The target is a beta-lactamase-inhibitor-like PepSY-like domain-containing protein from Flavobacterium.

Target sequence: MKTTLKRTLLFVLFIYGFATQAQNDGASRIERNVPLVVIESFNAVFSAKDPVWFTRYQGKDNQELVYVAKFILGNRYCKSVYDFNGNQIVFAATVDYNELPEGARNYMKEMYPSFPIIEALMVTDNEKVVTYEIGIYIDNQYVVQVFSNDGDFIKNTKA

Starting binder, a 65-residue minibinder: MSDLERVEEAKKKLRELFKEVDKTKLSEEDKEEVKRKIRVLLNVGAPDDLEVRVERIKKELEENS

The two are predicted to dock like this:
């Protein structure tokens, strides 16, 4: 029977192409001129959290400018990403090792046993899709491993 | 300096600042809040973030020394 396996493989390939990466901070710059509509959108949810604002380009051909608020919330370091109209695109928060899906932990132990995890994030996009991002340094280059909510490896990216 | 070296240096500074918190004139509640912030930042992997946060904490501790 060919339909179930083929559909699963096709979905995995599409998911690989569409995940928004929260740890793509290598091209980010500190931003001092954040649009008022973006600030207002942030403050409507996260008032008085003392964010540091950054910009970066993302998306097709790096043409999409986004604004990133980085702030402490409770025991987590958070990122909230907005387009220039103030629409939230992604929310990410740090997680502890034990909060990662078992599949992601096992993948890192098998594939990168000698590399300390630098940052681990739970990432929620604007369609409520959850992924996990695990960052490590390989030869002084920051590399991110992306996993589905179920802990299945999706892709490596370079930041 | 590489990004990895910047992250490691910033985290080294955060650990030193953690040791200085109890020496300040901050209230016990504010001392615990600064310590909590440092523990959160030790899980951060972005050098620019860490360097900004190091400077903000250092300034707060200096102002309350």
């Amino acid at each position: 029977m060919k339909t179930t396996l083929k559909r699963t493989l096709l979905f995995v390939l599409f998911i690989y192409g569409f995940a928004t990466q929260a740890q793509n901070d290598g091209a980010s710059r500190i931003e001092r001129n954040v649009p008022l509509v973006v600030i207002e959108s942030f403050n409507a949810v996260f008032s008085a959290k003392d964010p540091v604002w950054f910009t970066r380009y993302q998306g097709k051909d790096n043409q999409e400018l986004v604004y990133v608020a980085k702030f402490i919330l409770g025991n987590r370091y958070c990122k909230s990403v907005y387009d220039f109209n103030g629409n939230q695109i992604v929310f990410a928060a740090t997680v502890d090792y034990n909060e990662l899906p078992e599949g992601a932990r096992n993948y890192m132990k098998e594939m990168y046993p000698s590399f300390p995890i630098i940052e681990a994030l739970m990432v929620t996009d604007n369609e409520k899709v959850v992924t996990y991002e695990i960052g490590i340094y390989i030869d002084n280059q920051y590399v991110v491993q992306v996993f589905s909510n179920d802990g299945d490896f999706i892709k490596n990216t370079k930041a | 300096m590489s990004d990895l070296e910047r992250v490691e240096e910033a985290k080294k500074k955060l650990r030193e600042l953690f040791k200085e918190v109890d020496k300040t004139k901050l209230s016990e509640e504010d001392k615990e809040e600064v310590k909590r912030k440092i523990r959160v930042l030790l899980n951060v992997g972005a050098p620019d973030d860490l360097e900004v946060r190091v400077e903000r904490i250092k300034k707060e501790l200096e102002e309350n020394s």

All structures and binding outcomes here are computed predictions, and none comes from an experiment.

Q: The binder's N43, in helix 2, only grazes target T94, D96, I118 and E119. What does the replacement N43A do?

A: Predicted binding stays about the same, so the starting design remains the running best. Alanine still brushes T94, I118 and E119, which suggests that the asparagine's amide contributes little.

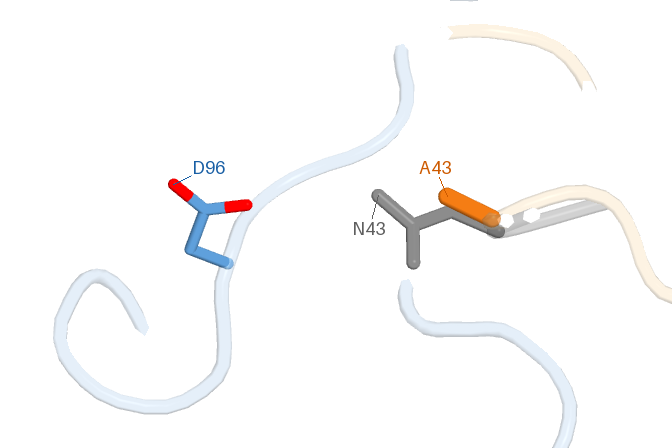
N43A near target D96, with the old side chain in gray, the new one in orange and target residues in blue. The close-ups each come from a single predicted structure, whose polar contacts are dashed; the description keeps to bonds found in a majority of the models.

Q: Binder D3, in helix 1, rests against target Y137, while binder R36, in helix 2, hydrogen-bonds to the backbone of target G74. How does D3W/R36L fare?

A: The pair is predicted to leave binding much as it is, and is not kept. Tryptophan spreads over target Y137, Y142 and A159, while leucine gives up the hydrogen bond and only skims G74 and N75. A gain may offset a loss, or neither change may matter much.

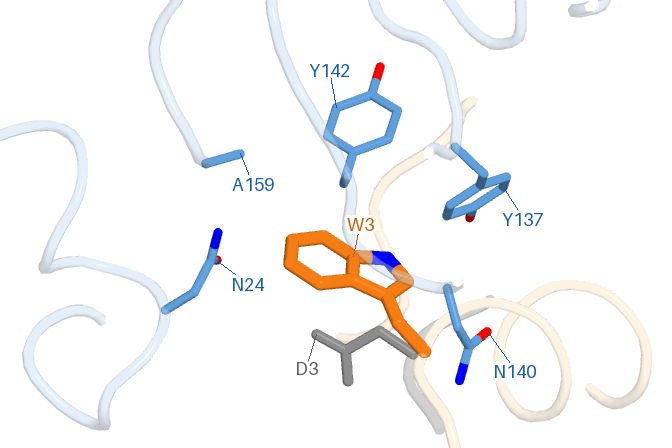
D3W with target N24, Y137, N140, Y142 and A159.

Q: The binder's K37, in helix 2, lies against target I72. What happens with K37I?

A: This replacement is predicted to weaken binding greatly, and it is dropped. The binder can no longer be placed reliably on the target. A hydrophobic neighbor does not always call for a hydrophobic residue: lysine's long, flexible chain may cover I72 in a way that short, branched isoleucine cannot.

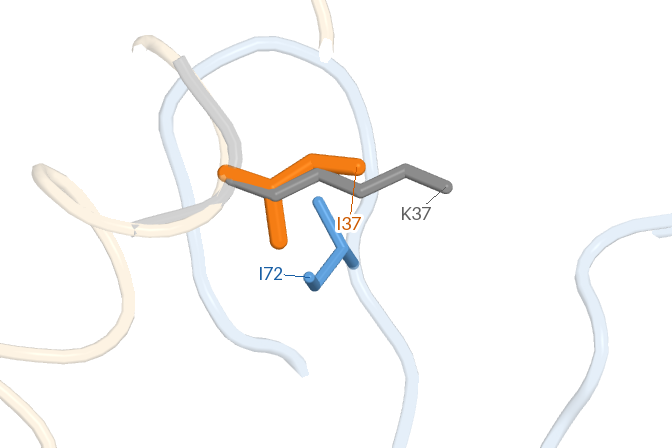
K37I beside target I72, overlaid on the earlier design's pose.

Q: Binder S2, just ahead of helix 1, touches target N140, and binder R36 has its hydrogen bond to target G74. What comes of S2A/R36H?

A: Together they are predicted to weaken binding severely, so the running best stands. No dependable bound arrangement emerges. Leucine at position 36 was tolerated in the second trial, so losing arginine is an incomplete explanation. The histidine ring or the missing serine could be responsible.

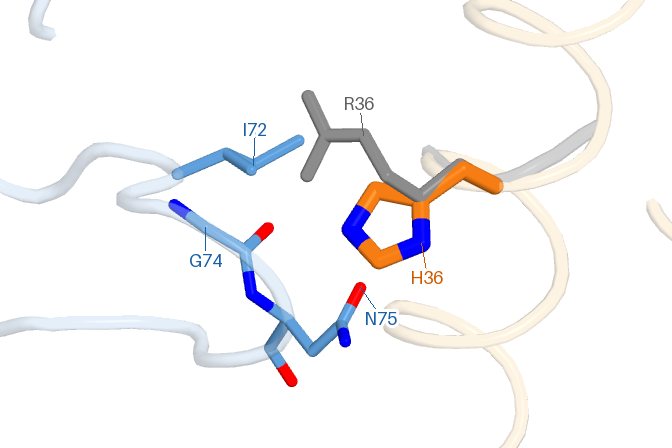
R36H near target I72, G74 and N75, overlaid on the earlier design's pose.

Q: Binder L41, in helix 2, sits against target I72 and Y77. The binder's V52, in helix 3, meets the target's own V52. Where does L41I/V52T lead?

A: It is predicted to weaken binding sharply and is discarded. The binder's position becomes uncertain. Isoleucine branches closer to the backbone than leucine, and threonine brings a hydroxyl into a nonpolar contact. Either could spoil a close fit, but this trial cannot separate them.

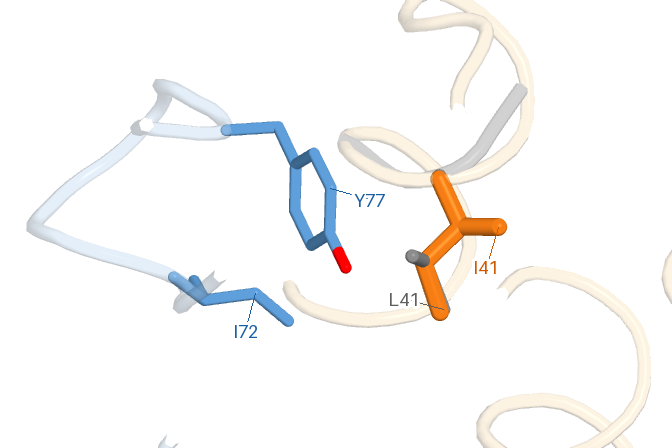
L41I with target I72 and Y77, overlaid on the earlier design's pose.

Q: Binder V7, in helix 1, lightly touches target Y137, and binder A46, in the loop before helix 3, grazes target D25. What is the effect of V7A/A46E?

A: The pair is predicted to strengthen binding, and it becomes the running best. Binder E46 forms salt bridges with target K70 and K79, although it also comes near the like-charged E119. A7 stays in faint contact with Y137. Pairing an acid with the lysines is the likelier source of the gain, though neither replacement is tested alone.

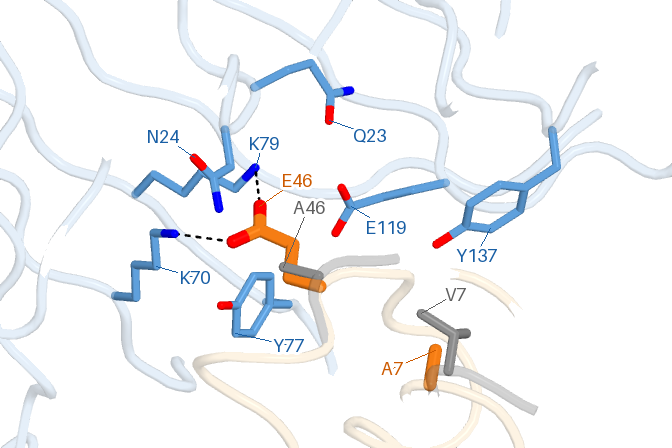
A46E and V7A with target Q23, N24, K70, Y77, K79, E119 and Y137.

Q: Binder D49, in helix 3, contacts target F54, K70 and Y77 and hydrogen-bonds to that tyrosine. Binder R36 lies against target G74, bonded to its backbone. What does R36L/D49S do?

A: These replacements are predicted to weaken binding greatly and are not carried forward. The model finds no convincing placement for the binder. Since R36L was tolerated earlier, albeit in different company, suspicion falls on D49S. Serine lacks a charge to complement K70 and may be too short to reach Y77.

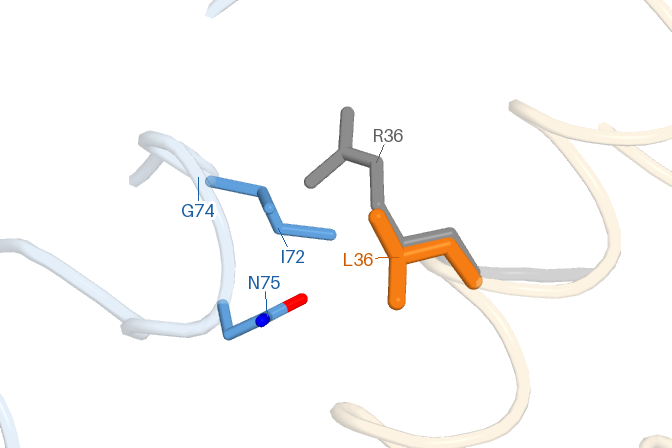
R36L near target I72, G74 and N75, overlaid on the earlier design's pose.

Q: Binder L4, in helix 1, leans on target Y137, while S65, at the binder's C-terminus, has no lasting contact with the target. How does L4K/S65Q compare?

A: It is predicted to strengthen binding greatly, giving a new running best. K4 keeps the Y137 contact and adds target N140, with a hydrogen bond between their backbones. Binder D3 now also pairs with the N140 backbone, touches target Q141 and hydrogen-bonds to the backbone of Y142. Q65 stays clear of the target. The gain probably reflects a better-seated N-terminus, although lysine is not tested alone and the contacts do not show why it would encourage backbone bonding.

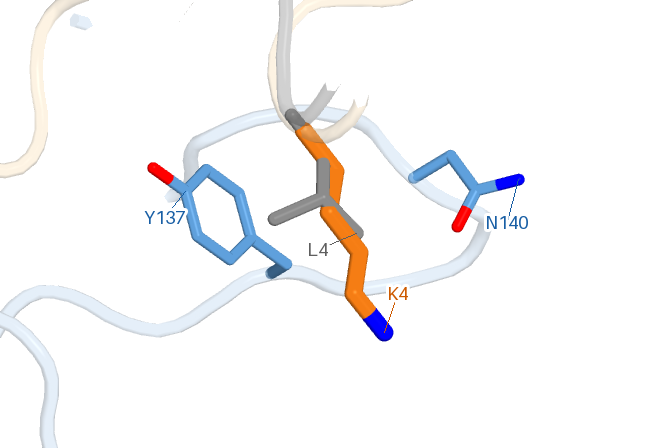
L4K with target Y137 and N140.

Q: Binder D3 now lies along target Q141 and Y142 and bonds to the backbones of N140 and Y142. Binder K37 still covers target I72. What follows from D3E/K37L?

A: The combination is predicted to weaken binding substantially, and the running best is unchanged. E3 retains only the bond to Y142, L37 loses hold of I72, and binder R36 sits less closely against target G74. The result echoes K37I, suggesting that position 37 needs lysine's reach or charge, but the longer acid at position 3 may share the blame.

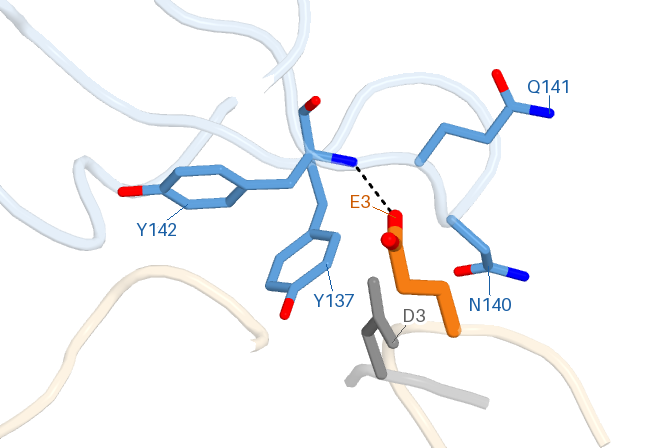
D3E with target Y137, N140, Q141 and Y142.

Q: Binder R56, in helix 3, forms a salt bridge with target D50, hydrogen-bonds to the backbones of D50 and P51, and touches target V52. Binder N43 brushes target I118 and E119. What about N43Y/R56H?

A: This pair is predicted to weaken binding greatly and is set aside. Tyrosine adds no firm contact, and histidine merely grazes target V52. Binder S2 and D3 also lose contacts with target N140. Shorter and mostly uncharged, histidine is probably a poor partner for D50, though the bulky tyrosine cannot be cleared.

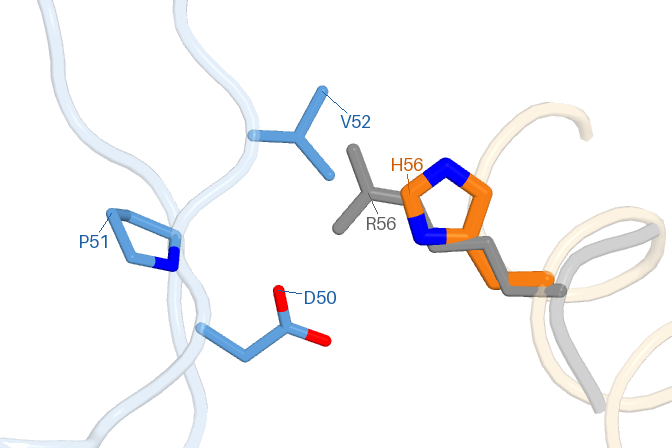
R56H with target D50, P51 and V52.

Q: The binder's R53, in helix 3, also forms a salt bridge with target D50, and it hydrogen-bonds to the backbones of D50 and K70. What does R53W bring?

A: On its own, this replacement is predicted to strengthen binding, and it joins the running best. Tryptophan settles against target V52, F71, I72 and Y77 and hydrogen-bonds to Y77, while binder V52 gains contact with target F54. Covering this hydrophobic patch appears to be worth more than the lost polar bonds, perhaps because binder R56 still pairs with D50.

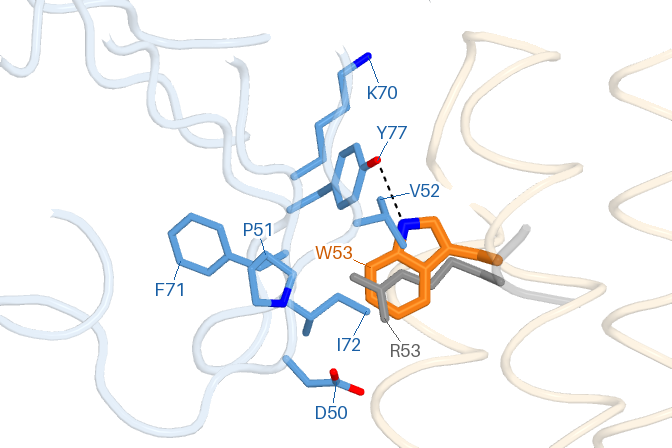
R53W with target D50, P51, V52, K70, F71, I72 and Y77.

Q: Binder K4 touches target Y137 and N140 and bonds to the N140 backbone, and binder L41 rests on target I72 and Y77. How does K4V/L41P turn out?

A: It is predicted to weaken binding steeply, so it is not adopted. Valine keeps both neighbors but loses the backbone bond, and proline touches I72 without reaching Y77. A new salt bridge between binder D49 and target K79 does not make up the difference. Proline lacks a backbone NH and may distort helix 2, though either replacement could be costly.

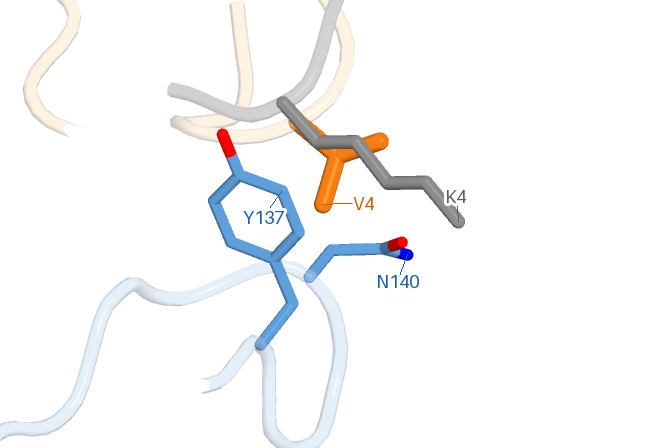
K4V with target Y137 and N140.

Q: Binder V52 nestles among target I30, V52 and F54, and binder W53 covers target V52, F71, I72 and Y77. What is the result of V52M/W53Q?

A: The two are predicted to weaken binding greatly, and the running best holds. Methionine keeps only target V52, while glutamine makes just glancing contact with target V52, K70 and Y77. Binder G45 also loses its backbone hydrogen bond to target E119. Reduced hydrophobic coverage at both positions is a plausible cause.

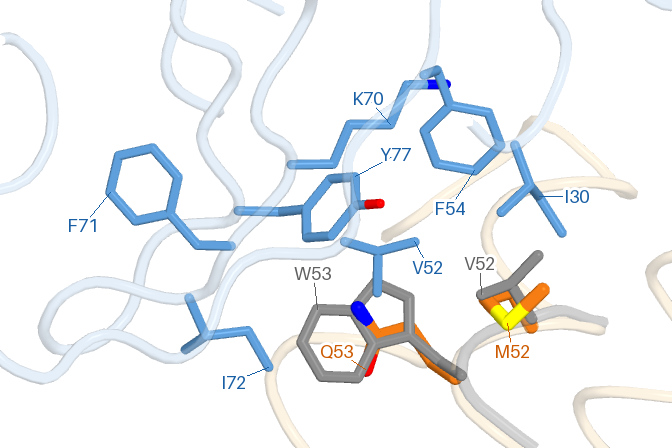
W53Q and V52M with target I30, V52, F54, K70, F71, I72 and Y77.

Q: Binder R36 hydrogen-bonds to the backbone of target G74, and binder W53 hydrogen-bonds to target Y77 from its place on the hydrophobic patch. What does R36Q/W53F change?

A: Binding is predicted to stay roughly level, and the pair is not kept. Glutamine preserves the bond to G74. Phenylalanine lies against target V52, K70, I72 and Y77 with no hydrogen bond. This suggests that position 53 benefits mainly from an aromatic surface and that position 36 can do without a charge.

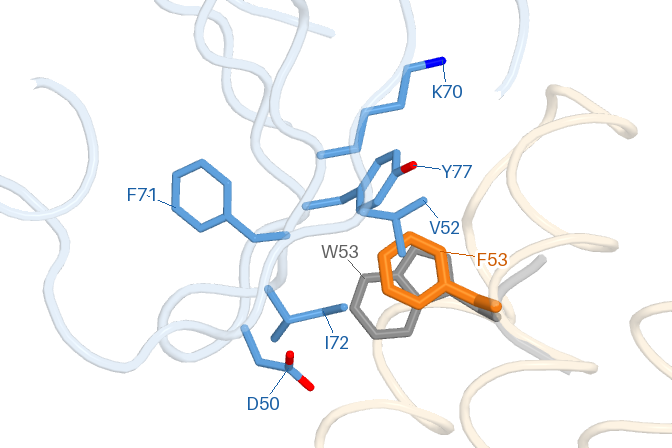
W53F with target D50, V52, K70, F71, I72 and Y77.

Q: Binder R56 still has its salt bridge to target D50, its bonds to the D50 and P51 backbones, and its contact with target V52. What happens with R56K?

A: The prediction is for essentially unchanged binding, and arginine stays. Lysine keeps the salt bridge and the V52 contact but not the backbone bonds. Taken with the histidine variant, this points to a long, positively charged side chain as the useful feature.

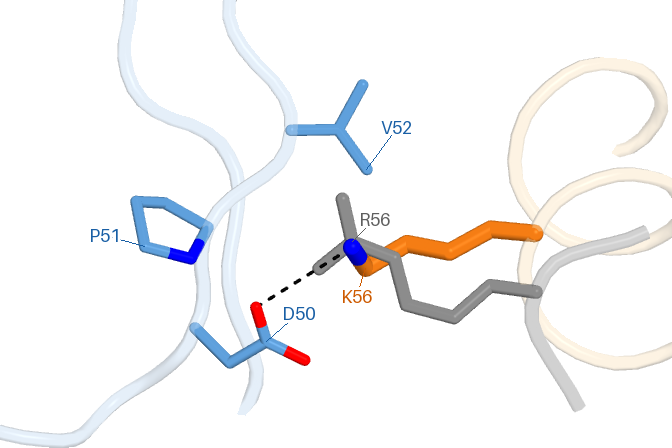
R56K with target D50, P51 and V52.

Q: Binder V40, in helix 2, fits against target I72, N75, R76 and Y77, and binder V52 against target I30, V52 and F54. How does V40Y/V52W do?

A: It is predicted to weaken binding drastically and is dropped. No trustworthy bound structure results. Both valines are already closely surrounded, so a large ring may crowd either site and push the helices away from the target.

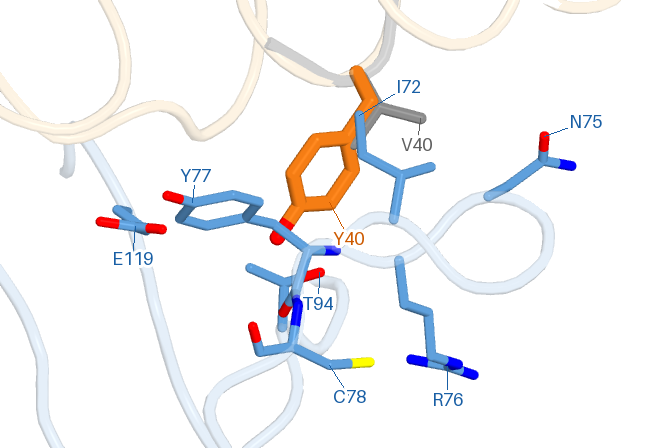
V40Y with target I72, N75, R76, Y77, C78, T94 and E119, overlaid on the earlier design's pose.

The best design overall carries L4K/V7A/A46E/R53W/S65Q. It is predicted to bind far more strongly than the starting design, and its interface is modelled with confidence.

Final binder: MSDKERAEEAKKKLRELFKEVDKTKLSEEDKEEVKRKIRVLLNVGEPDDLEVWVERIKKELEENQ

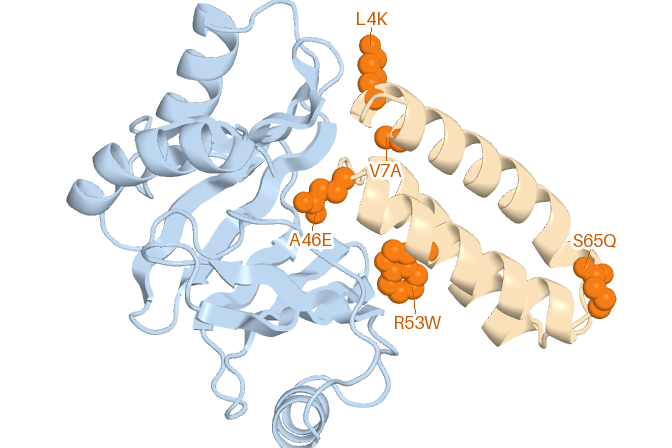
The final complex, with the target in pale blue, the binder in pale orange and side chains that differ from the start as orange spheres.

The predictions favor a binder that covers the target's hydrophobic surface around V52, F54, I72 and Y77. Binder position 53 does best with an aromatic ring, supported by compact valines at 40 and 52, leucine at 41 and lysine at 37 lying against target I72.

Around this core, they favor matched charges: acids at binder positions 46 and 49 for the target's K70 and K79 region, and arginine or lysine at 56 for target D50. At the N-terminus, binder D3 and K4 accompany backbone bonding to target N140 and Y142. Binder position 36 tolerates glutamine or leucine in the pairs tried, and position 43 tolerates alanine.

The clearest thing to avoid is isoleucine at binder position 37. Other warnings come from paired replacements and are less certain: leucine at 37, large rings at 40 or 52, threonine or methionine at 52, isoleucine or proline at 41, serine at 49, glutamine at 53 and histidine at 56.